# Nanobody mutations against a CBS domain-containing protein

The target is a CBS domain-containing protein from Methanosarcinales.

Target sequence: MPENYSDIFIRDIMTQDVIAVHEDDPVEHIFELFDKYHFNTYPVVNNEGKLTGIIDQDIMLEIIMFHRIPCTKHTHMAAVRSLGESAREIMIPHPVTISPDENLHDAADMMLKHHINRVCVVENDKLVGIISKKNIISEVYKRKEVE

Starting nanobody, numbered sequentially along the chain: QVQLVESGGGLVQAGGSLRLSCAASGNIPKNYRRGWYRQTPGSQRELVATINYIEGIPAGNTNYVDSVKGRFTISGDNAKNTVYLQMSSLKPEDTAVYYCNLFLAVVRGGPVENYWGQGTQVTVSS

Predicted starting complex, target first:
């Protein structure tokens, strides 16, 4: 029988321990997050916990390519640091989001439609989690194992 | 829960120096931002300086508002869970209530947690 995914809510399967970036954080901190952890995106929030944007690896590569150092003795990381840019200035504002009250199918459809791997979960304008393709695939696999 | 206690404010003449301290207590995760903000009556709190931590270690550059660059320095002492704001070459326009801040950059099943101290007055006479 087909699995009914309309009763699997995002709040029940989402990642709740989410490393976020403050919108005033310097770009160097964001590079260190991408170096330290294997995530390909980070949500950006303000002091009230409102989601204000998202930063992905593509944005970081674009920064590197735009600010590449000419043939000199300085590294490209030193050049990036000297620009003094913050997360607010480089982020994608108004990212696609989903509610924790939506279901697994809604999340999967959004990821496929928008060609994204992770979607920020927002409740009352506040970041409360993140849902990924891995979360969905793992949940479906776990349910087949039990059945 | 996290609690923050500021100290070191006071009255100082223009050109003088002060060192603010902010001790943090409670259960602090490894990824967080410490900062100083200031506020004058009738205005919103504005960022002065921040320092980020990844895995309990200072990460990235410290960040300053342009008006204090070269005069103020933020630093940390992890053994005491304390951050400092060394303020030098103080100007009358630096007069404000200074608040320390701890921002937990981790969502743990709820909204992002943001903690503030009670504030310490800095007054710079001309």
């Amino acid at each position: 029988m087909p699995e009914n995914y309309s009763d699997i809510f995002i709040r029940d399967i989402m990642t709740q321990d989410v490393i976020a970036v403050h919108e005033d954080d310097p770009v160097e901190h964001i590079f260190e997050l991408f170096d330290k952890y294997h995530f390909n995106t980070y949500p950006v929030v303000n002091n009230e916990g409102k989601l204000t944007g998202i930063i992905d690896q593509d944005i970081m590569l674009e920064i590197i390519m735009f600010h590449r150092i000419p043939c000199t003795k300085h590294t490209h990381m030193a050049a990036v640091r000297s620009l003094g840019e913050s997360a607010r200035e480089i982020m994608i504002p108004h990212p696609v989001t989903i509610s924790p009250d939506e279901n697994l199918h809604d999340a999967a459809d959004m990821m496929l439609k928008h060609h994204i791997n992770r979607v920020c979960v927002v409740e009352n304008d506040k970041l409360v989690g993140i849902i990924s393709k891995k979360n969905i695939i793992s949940e479906v696999y776990k349910r087949k194992e039990v059945e | 829960q996290v609690q923050l206690v500021e100290s070191g404010g006071g009255l100082v003449q223009a050109g003088g120096s002060l060192r603010l301290s902010c001790a943090a207590s409670g259960n602090i995760p490894k990824n967080y931002r410490r900062g100083w903000y200031r506020q004058t009556p009738g205005s919103q709190r504005e960022l002065v300086a921040t320092i980020n931590y990844i895995e309990g270690i200072p990460a990235g550059n410290t960040n300053y508002v342009d008006s204090v660059k070269g005069r103020f320095t933020i630093s940390g002492d992890n053994a005491k869970n304390t951050v400092y704001l060394q303020m030098s070459s103080l100007k009358p326009e630096d007069t404000a209530v200074y608040y320390c801040n701890l921002f937990l950059a981790v969502v743990r099943g709820g909204p992002v947690e943001n903690y503030w101290g009670q504030g310490t007055q800095v007054t710079v006479s001309s």

All structures and binding effects here are computed predictions, not experimental measurements.

## CDR3 along the target backbone

The first candidate carries p.Val106His, p.Arg108His and p.Gly109Thr, all in CDR3. In the starting design, Val106 rests against target Asp17, while Arg108 and Gly109 make backbone hydrogen bonds to target Gln16. The change is predicted to hurt binding badly. No reliable bound structure emerges, perhaps because the altered loop cannot align with the target backbone. The starting design remains the incumbent.

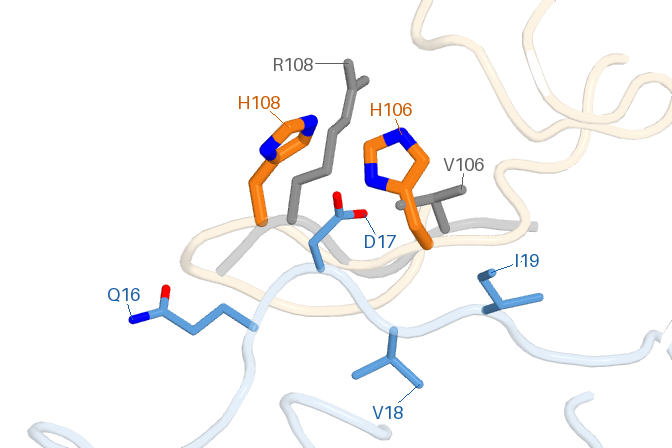
Mutations p.Val106His and p.Arg108His near target Gln16 to Ile19, with old side chains gray, new ones orange and target residues blue. Only one of the repeated predictions is pictured each time, with dashes for its possible hydrogen bonds; only those that persist from model to model count as bonds in the text.

Next come p.Val106Gly, p.Val107Leu and p.Pro111Gly. Val106 contacts target Asp17, and Pro111 grazes target Lys126 and Leu127. Val107 pairs with the backbone of target Asp17 and Val18 and nestles against Val18, Leu127 and Val128. The substitutions sharply reduce predicted affinity. The binder cannot be placed with confidence; gaining two glycines and losing a proline may leave CDR3 too flexible.

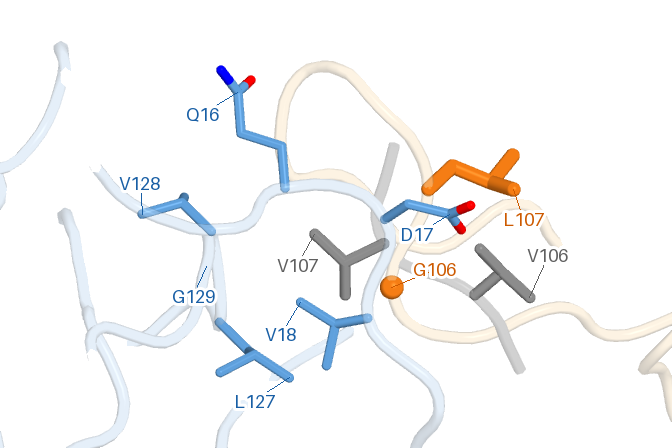
Mutations p.Val107Leu and p.Val106Gly beside target Asp17, Val18, Leu127 and Val128.

## The target helix and the surrounding loops

Mutations p.Ile54Phe and p.Ala59Arg in CDR2 accompany p.Val107Asn. Ile54 lies against target His29, Glu32, Leu33, Lys36 and Tyr37, Ala59 skims the same helix, and Val107 covers the hydrophobic patch around target Val18. As modelled, this is a large loss for binding. No dependable pose results, and either crowding at the helix or a polar amide on the patch could be responsible.

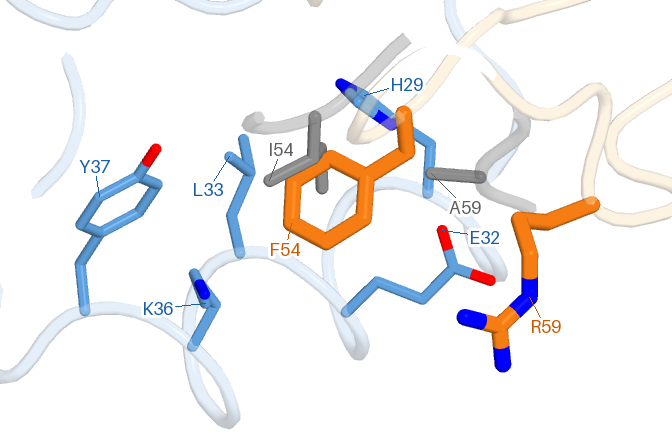
Mutations p.Ile54Phe and p.Ala59Arg with target His29, Glu32, Leu33, Lys36 and Tyr37.

Another candidate pairs p.Pro29Thr with p.Val106Ile. Pro29 in CDR1 has no persistent target contact, and Val106 touches target Asp17. The change is expected to hurt binding. Ile106 reaches target Ile19 as well as Asp17, but binder Asn114 loses a hydrogen bond to target Asn47. That loss may outweigh the added packing, though neither mutation is isolated.

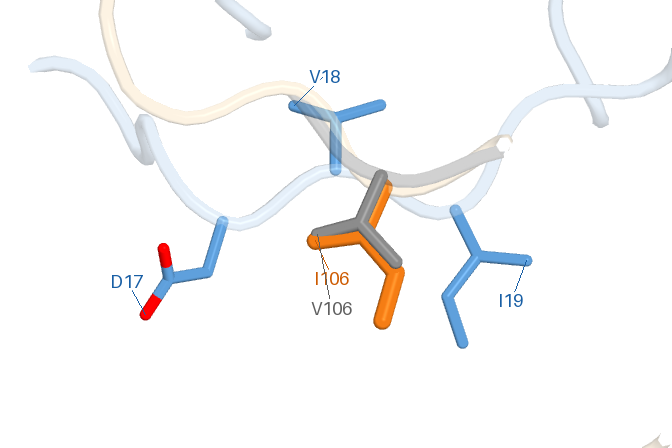
Mutation p.Val106Ile beside target Asp17, Val18 and Ile19.

The same p.Val106Ile, next to target Asp17, now comes with p.Gly56Asn, at a CDR2 position without lasting contact. The substitutions enhance predicted affinity, and both enter the incumbent. Ile106 still meets target Asp17, and Asn56 brushes target Lys36. Binder Glu55 trades packing against that lysine for a backbone hydrogen bond, while binder Asn61 gains contact with target His29. CDR2 may therefore sit better on the helix.

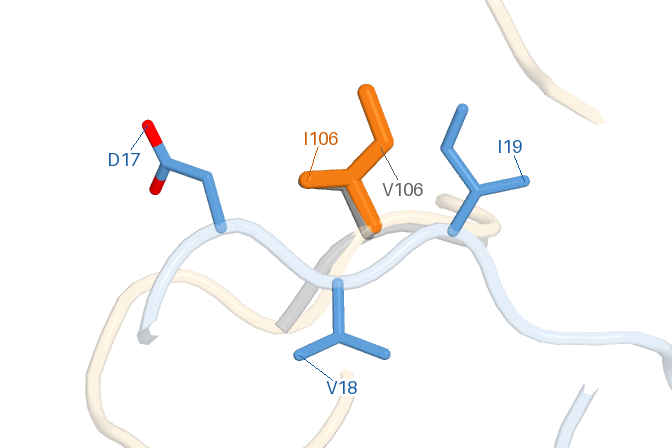
Mutation p.Val106Ile with target residues Asp17 to Ile19.

The next candidate adds p.Arg34Met, p.Glu55Asp and p.Glu113Gln. Of the old residues, only Glu55 steadily engages the target, hydrogen-bonding to its Lys36 and Tyr37. The change is computed to hurt binding severely. Yet Asp55 retains the bond to target Tyr37 and forms a salt bridge with Lys36, so the contacts do not explain the drop.

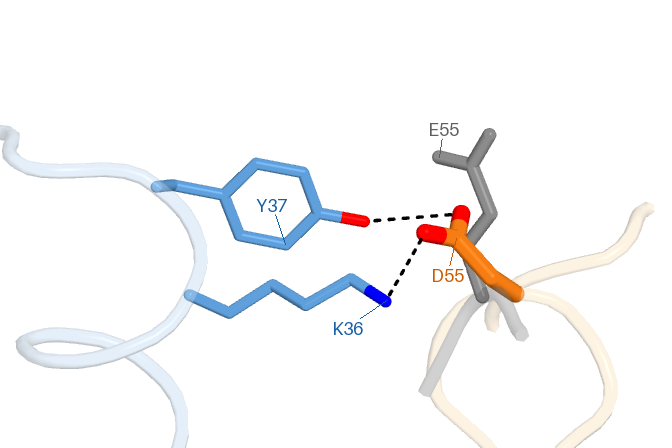
Mutation p.Glu55Asp beside target Lys36 and Tyr37.

Here p.Glu55Asp joins p.Pro29Thr and p.Asn114Val. Glu55 bonds to target Lys36 and Tyr37, Pro29 has no regular partner, and Asn114 in CDR3 bonds to the backbone of target Asn47. The substitutions reduce modelled affinity. Asp55 forms a salt bridge with target Lys36, and binder Val114 and Trp116 lean on target Asn47. However, target Tyr37 loses its hydrogen bonds to binder positions 31 and 55, which may contribute to the decline.

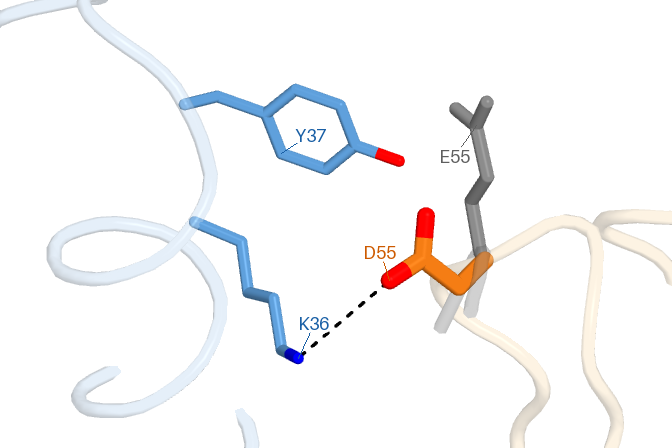
Mutation p.Glu55Asp shown with target Lys36 and Tyr37.

## The hydrophobic patches and the target's Asn47 loop

Mutations p.Arg33Thr, p.Val107Gln and p.Gly110Phe come together. Arg33 in CDR1 lies against target His22 and forms a salt bridge with Asp25. Val107 contacts target Val18, Leu127 and Val128, and Gly110 just reaches that leucine. The prediction is a heavy loss for binding. With no trustworthy pose, removal of the charge pair and added polarity at position 107 are only plausible causes.

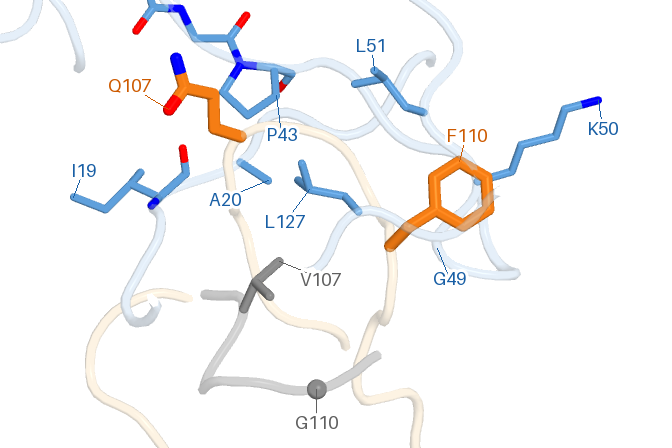
Mutations p.Val107Gln and p.Gly110Phe laid onto the incumbent's pose, with target residues including Ile19, Ala20, Tyr42 and Leu127.

A further candidate combines p.Arg34Met, p.Glu113Gln and p.Asn114Val. Arg34 and Glu113 lack stable target contacts, while Asn114 bonds to the backbone of target Asn47. The change is predicted to help binding, and all three mutations carry forward. Val114 packs against target Asn47, which also gains a hydrogen bond from the binder's framework Tyr37. Binder Phe103 and Pro111 settle against target Val21 and Lys126 respectively, suggesting a closer fit. Since these mutations previously fared poorly alongside p.Glu55Asp, the shorter acid is the likely liability in those candidates.

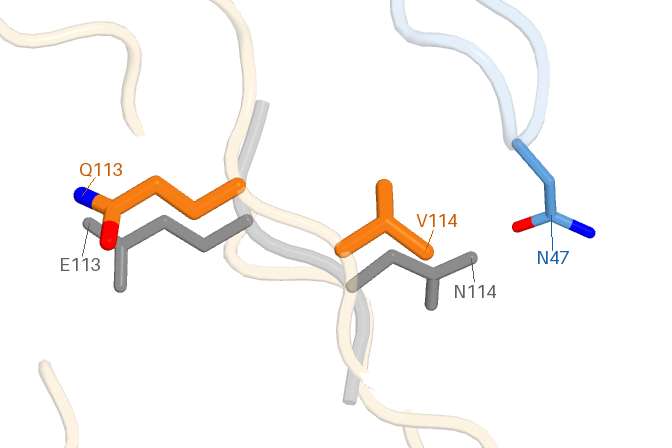
Mutations p.Asn114Val and p.Glu113Gln near target Asn47.

This incumbent receives p.Arg33Thr, p.Glu55Asn and p.Val107Met. Arg33 engages target His22 and Asp25, Glu55 meets target Lys36 and Tyr37, and Val107 occupies the target's Val18 patch. The substitutions greatly reduce expected affinity. The complex is no longer confidently modelled, possibly because three separate footholds change at once. Methionine is hydrophobic, but longer and more flexible than valine.

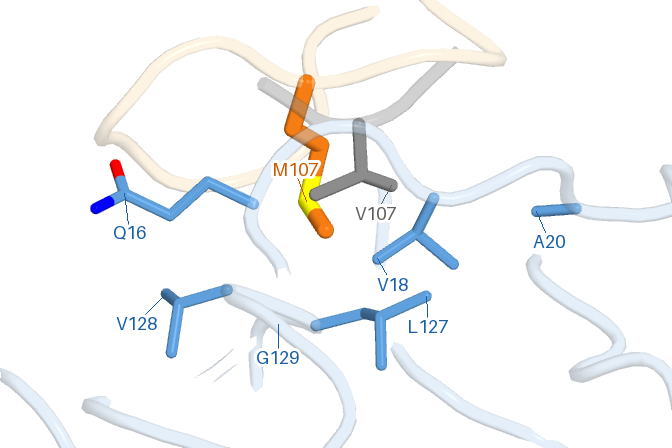
Mutation p.Val107Met among target Val18, Ala20, Leu127 and Val128.

Within CDR3, the next set is p.Phe103Ile, p.Gly109Asn and p.Val112Thr. Phe103 covers target Val21, His22 and Val45, Gly109 bonds to the backbone of target Gln16, and Val112 touches target Val45. By computation, the set is a major loss for binding. No convincing pose is found. A smaller residue at 103 and a more polar one at 112 may cover target Val45 poorly.

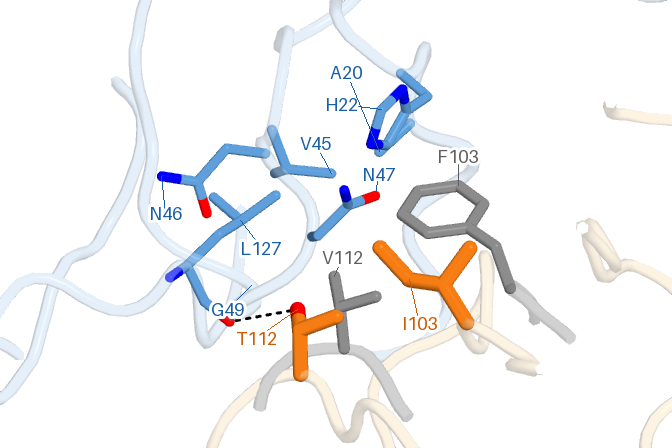
Mutations p.Phe103Ile and p.Val112Thr near target Ala20, His22, Val45 and Asn47.

On its own, p.Phe103Met replaces the ring that spans target Val21, His22 and Val45. The change is predicted to hurt binding greatly. Met103 keeps the latter two contacts but loses target Val21. The site appears to need the broad, rigid face of an aromatic ring, which a flexible hydrophobic chain cannot supply.

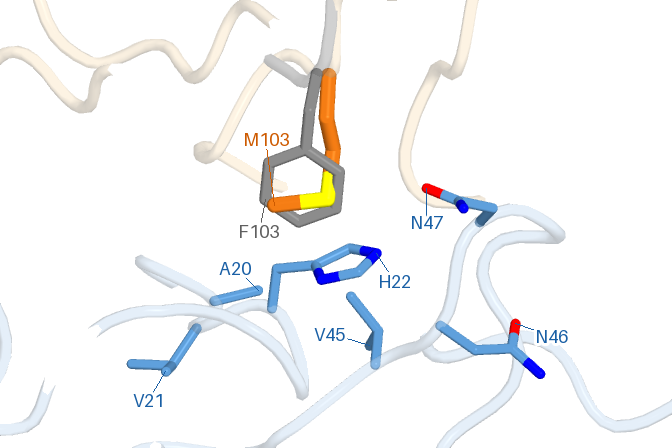
Mutation p.Phe103Met with target Val21, His22 and Val45.

## CDR1 and the length of CDR3

Another candidate carries p.Asn31Ile, p.Ala105Leu and p.Arg108Trp. Asn31 hydrogen-bonds to target Tyr37, Ala105 pairs with the backbone of target Ala20, and Arg108 has a backbone bond to target Gln16 and a salt bridge to Asp17. The substitutions strongly reduce computed affinity. Ile31 packs against target Ile19 and Tyr37, Leu105 against target Ala20 with its backbone bond intact, and Trp108 against target Asp17. This added bulk apparently cannot repay the polar bonds lost at 31 and 108.

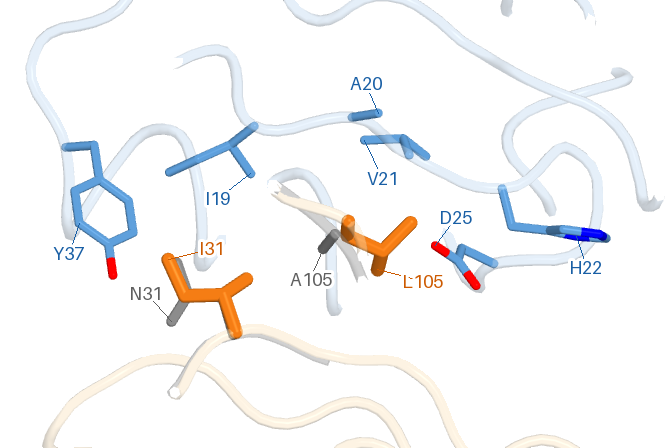
Mutations p.Ala105Leu and p.Asn31Ile near target Ile19, Ala20 and Tyr37.

Next are p.Asn101Lys, p.Val107Tyr and p.Gly110Tyr. Asn101 lightly touches target Asn47, Val107 sits on target Val18, Leu127 and Val128, and Gly110 skirts that patch. In the model, this is a steep loss for binding. The binder adopts a different pose, with Lys101 in a salt bridge to target Glu85 and neither tyrosine in steady contact. The rings may be too large for the original arrangement.

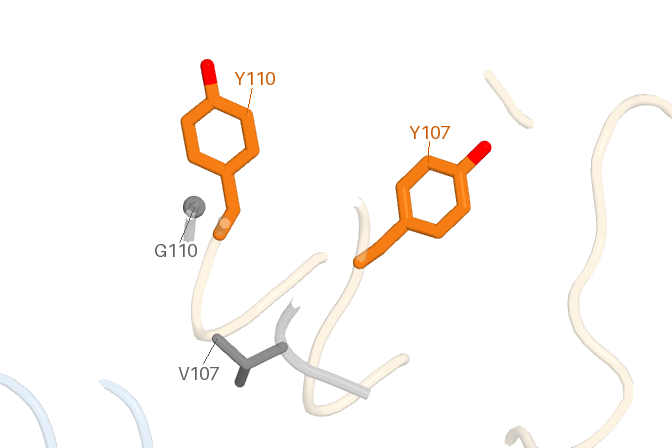
Mutations p.Val107Tyr and p.Gly110Tyr, with the old binder laid onto the new pose and no target residue near enough to draw.

Mutations p.Arg108Ser and p.Gly109Ala alter the two residues bonded to the backbone of target Gln16, of which Arg108 also pairs with target Asp17. The change is expected to hurt binding. Ser108 only grazes those residues, and Ala109 makes no lasting contact. Losing the positive charge, glycine's backbone freedom or both probably loosens the loop tip.

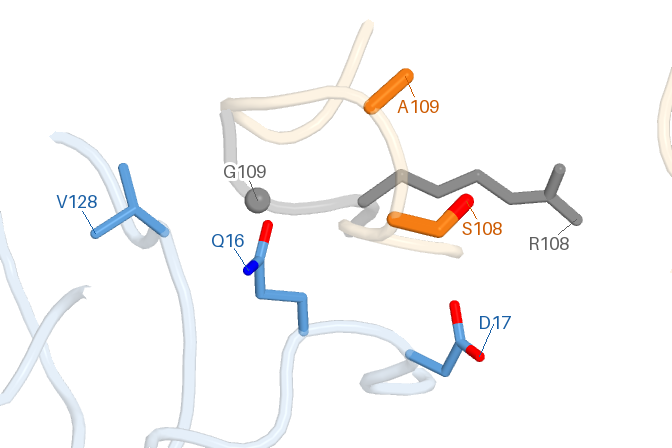
Mutations p.Arg108Ser and p.Gly109Ala near target Gln16, Asp17 and Val128.

The single mutation p.Asn101Leu replaces an amide in marginal contact with target Asn47. The substitution reduces predicted affinity. Leu101 is just as marginal, and binder Val112 gains contact with target Gly49, so the contacts offer no clear explanation.

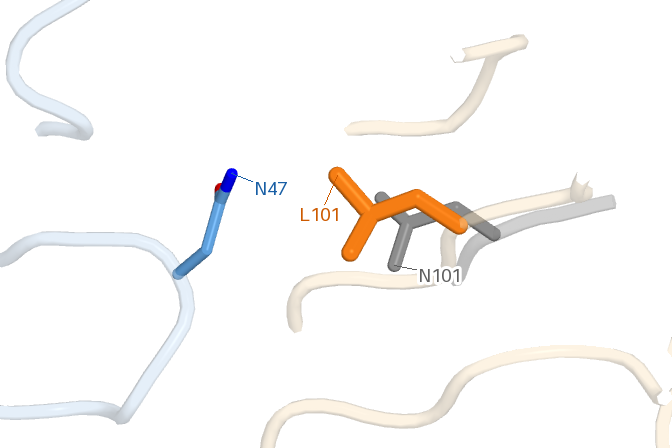
Mutation p.Asn101Leu beside target Asn47.

The reversion p.Ile106Val shortens a side chain that, in this incumbent, only skims target Asp17, Val18 and Ile19. As modelled, it is a non-event for binding, and Ile106 stays. Val106 still brushes target Asp17 and Val18. The extra methyl group seems to matter little, which suggests, without proving, that p.Gly56Asn drives the earlier paired gain.

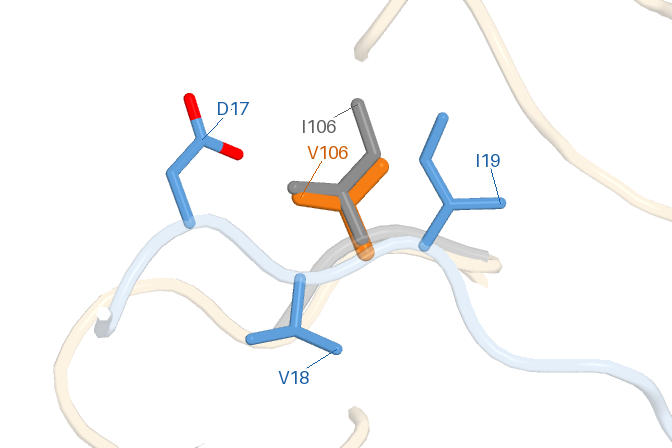
Mutation p.Ile106Val beside target Asp17, Val18 and Ile19.

Mutation p.Pro29Thr now appears alone, at a CDR1 position with no persistent target contact. The change is predicted to help binding and joins the incumbent. Thr29 likewise has no steady partner. Binder Ile106 and Arg108 gain packing against target Asp17, while Val107 loses target Leu127 and Gly109 loses its bond to target Gln16. The effect is presumably indirect and dependent on context, since both earlier candidates containing this mutation fare worse than their incumbents.

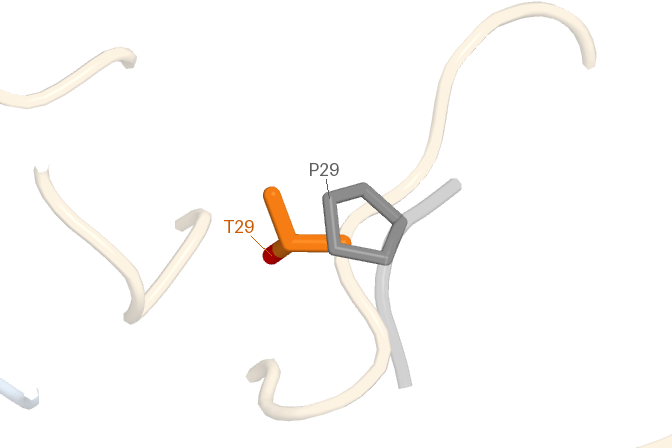
Mutation p.Pro29Thr, with no target residue close enough to draw.

## The whole interface

The best design carries p.Pro29Thr, p.Arg34Met, p.Gly56Asn, p.Val106Ile, p.Glu113Gln and p.Asn114Val. It has a confidently modelled interface and is predicted to bind far better than the starting nanobody.

Final sequence: QVQLVESGGGLVQAGGSLRLSCAASGNITKNYRMGWYRQTPGSQRELVATINYIENIPAGNTNYVDSVKGRFTISGDNAKNTVYLQMSSLKPEDTAVYYCNLFLAIVRGGPVQVYWGQGTQVTVSS

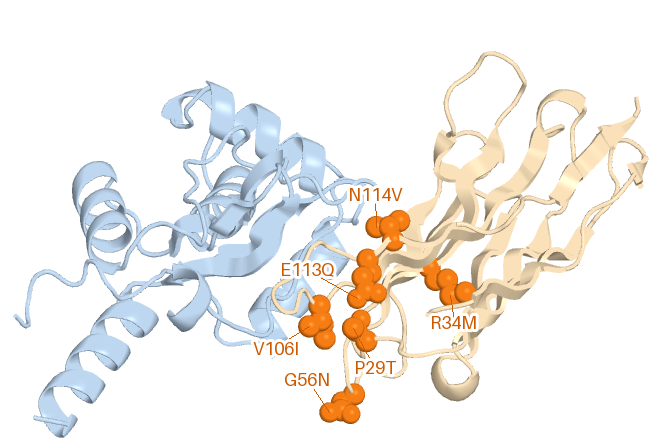
The final complex, with the target pale blue, the binder pale orange and side chains that differ from the start as orange spheres.

The predictions favor a CDR3 that pairs its backbone with target Ala20 and Val18 through binder Ala105 and Val107. The clearest side-chain preference is for aromatic Phe103 over target Val21, His22 and Val45. Compact, hydrophobic Val107, positive Arg108 opposite target Asp17 and flexible Gly109 also appear important, although their replacements all come in combinations. Position 106 accepts valine or isoleucine, and valine at 114 is compatible with target Asn47.

Outside CDR3, the predictions favor retaining positive Arg33 opposite target Asp25, aliphatic Ile54 on the helix, and polar Asn31 and Glu55 by target Tyr37 and Lys36, again on evidence from combined mutations. Predicted gains come from peripheral positions while this core stays intact. They argue against methionine at 103, leucine at 101, aspartate at 55, larger or polar residues at 107, and trading established polar bonds for hydrophobic bulk.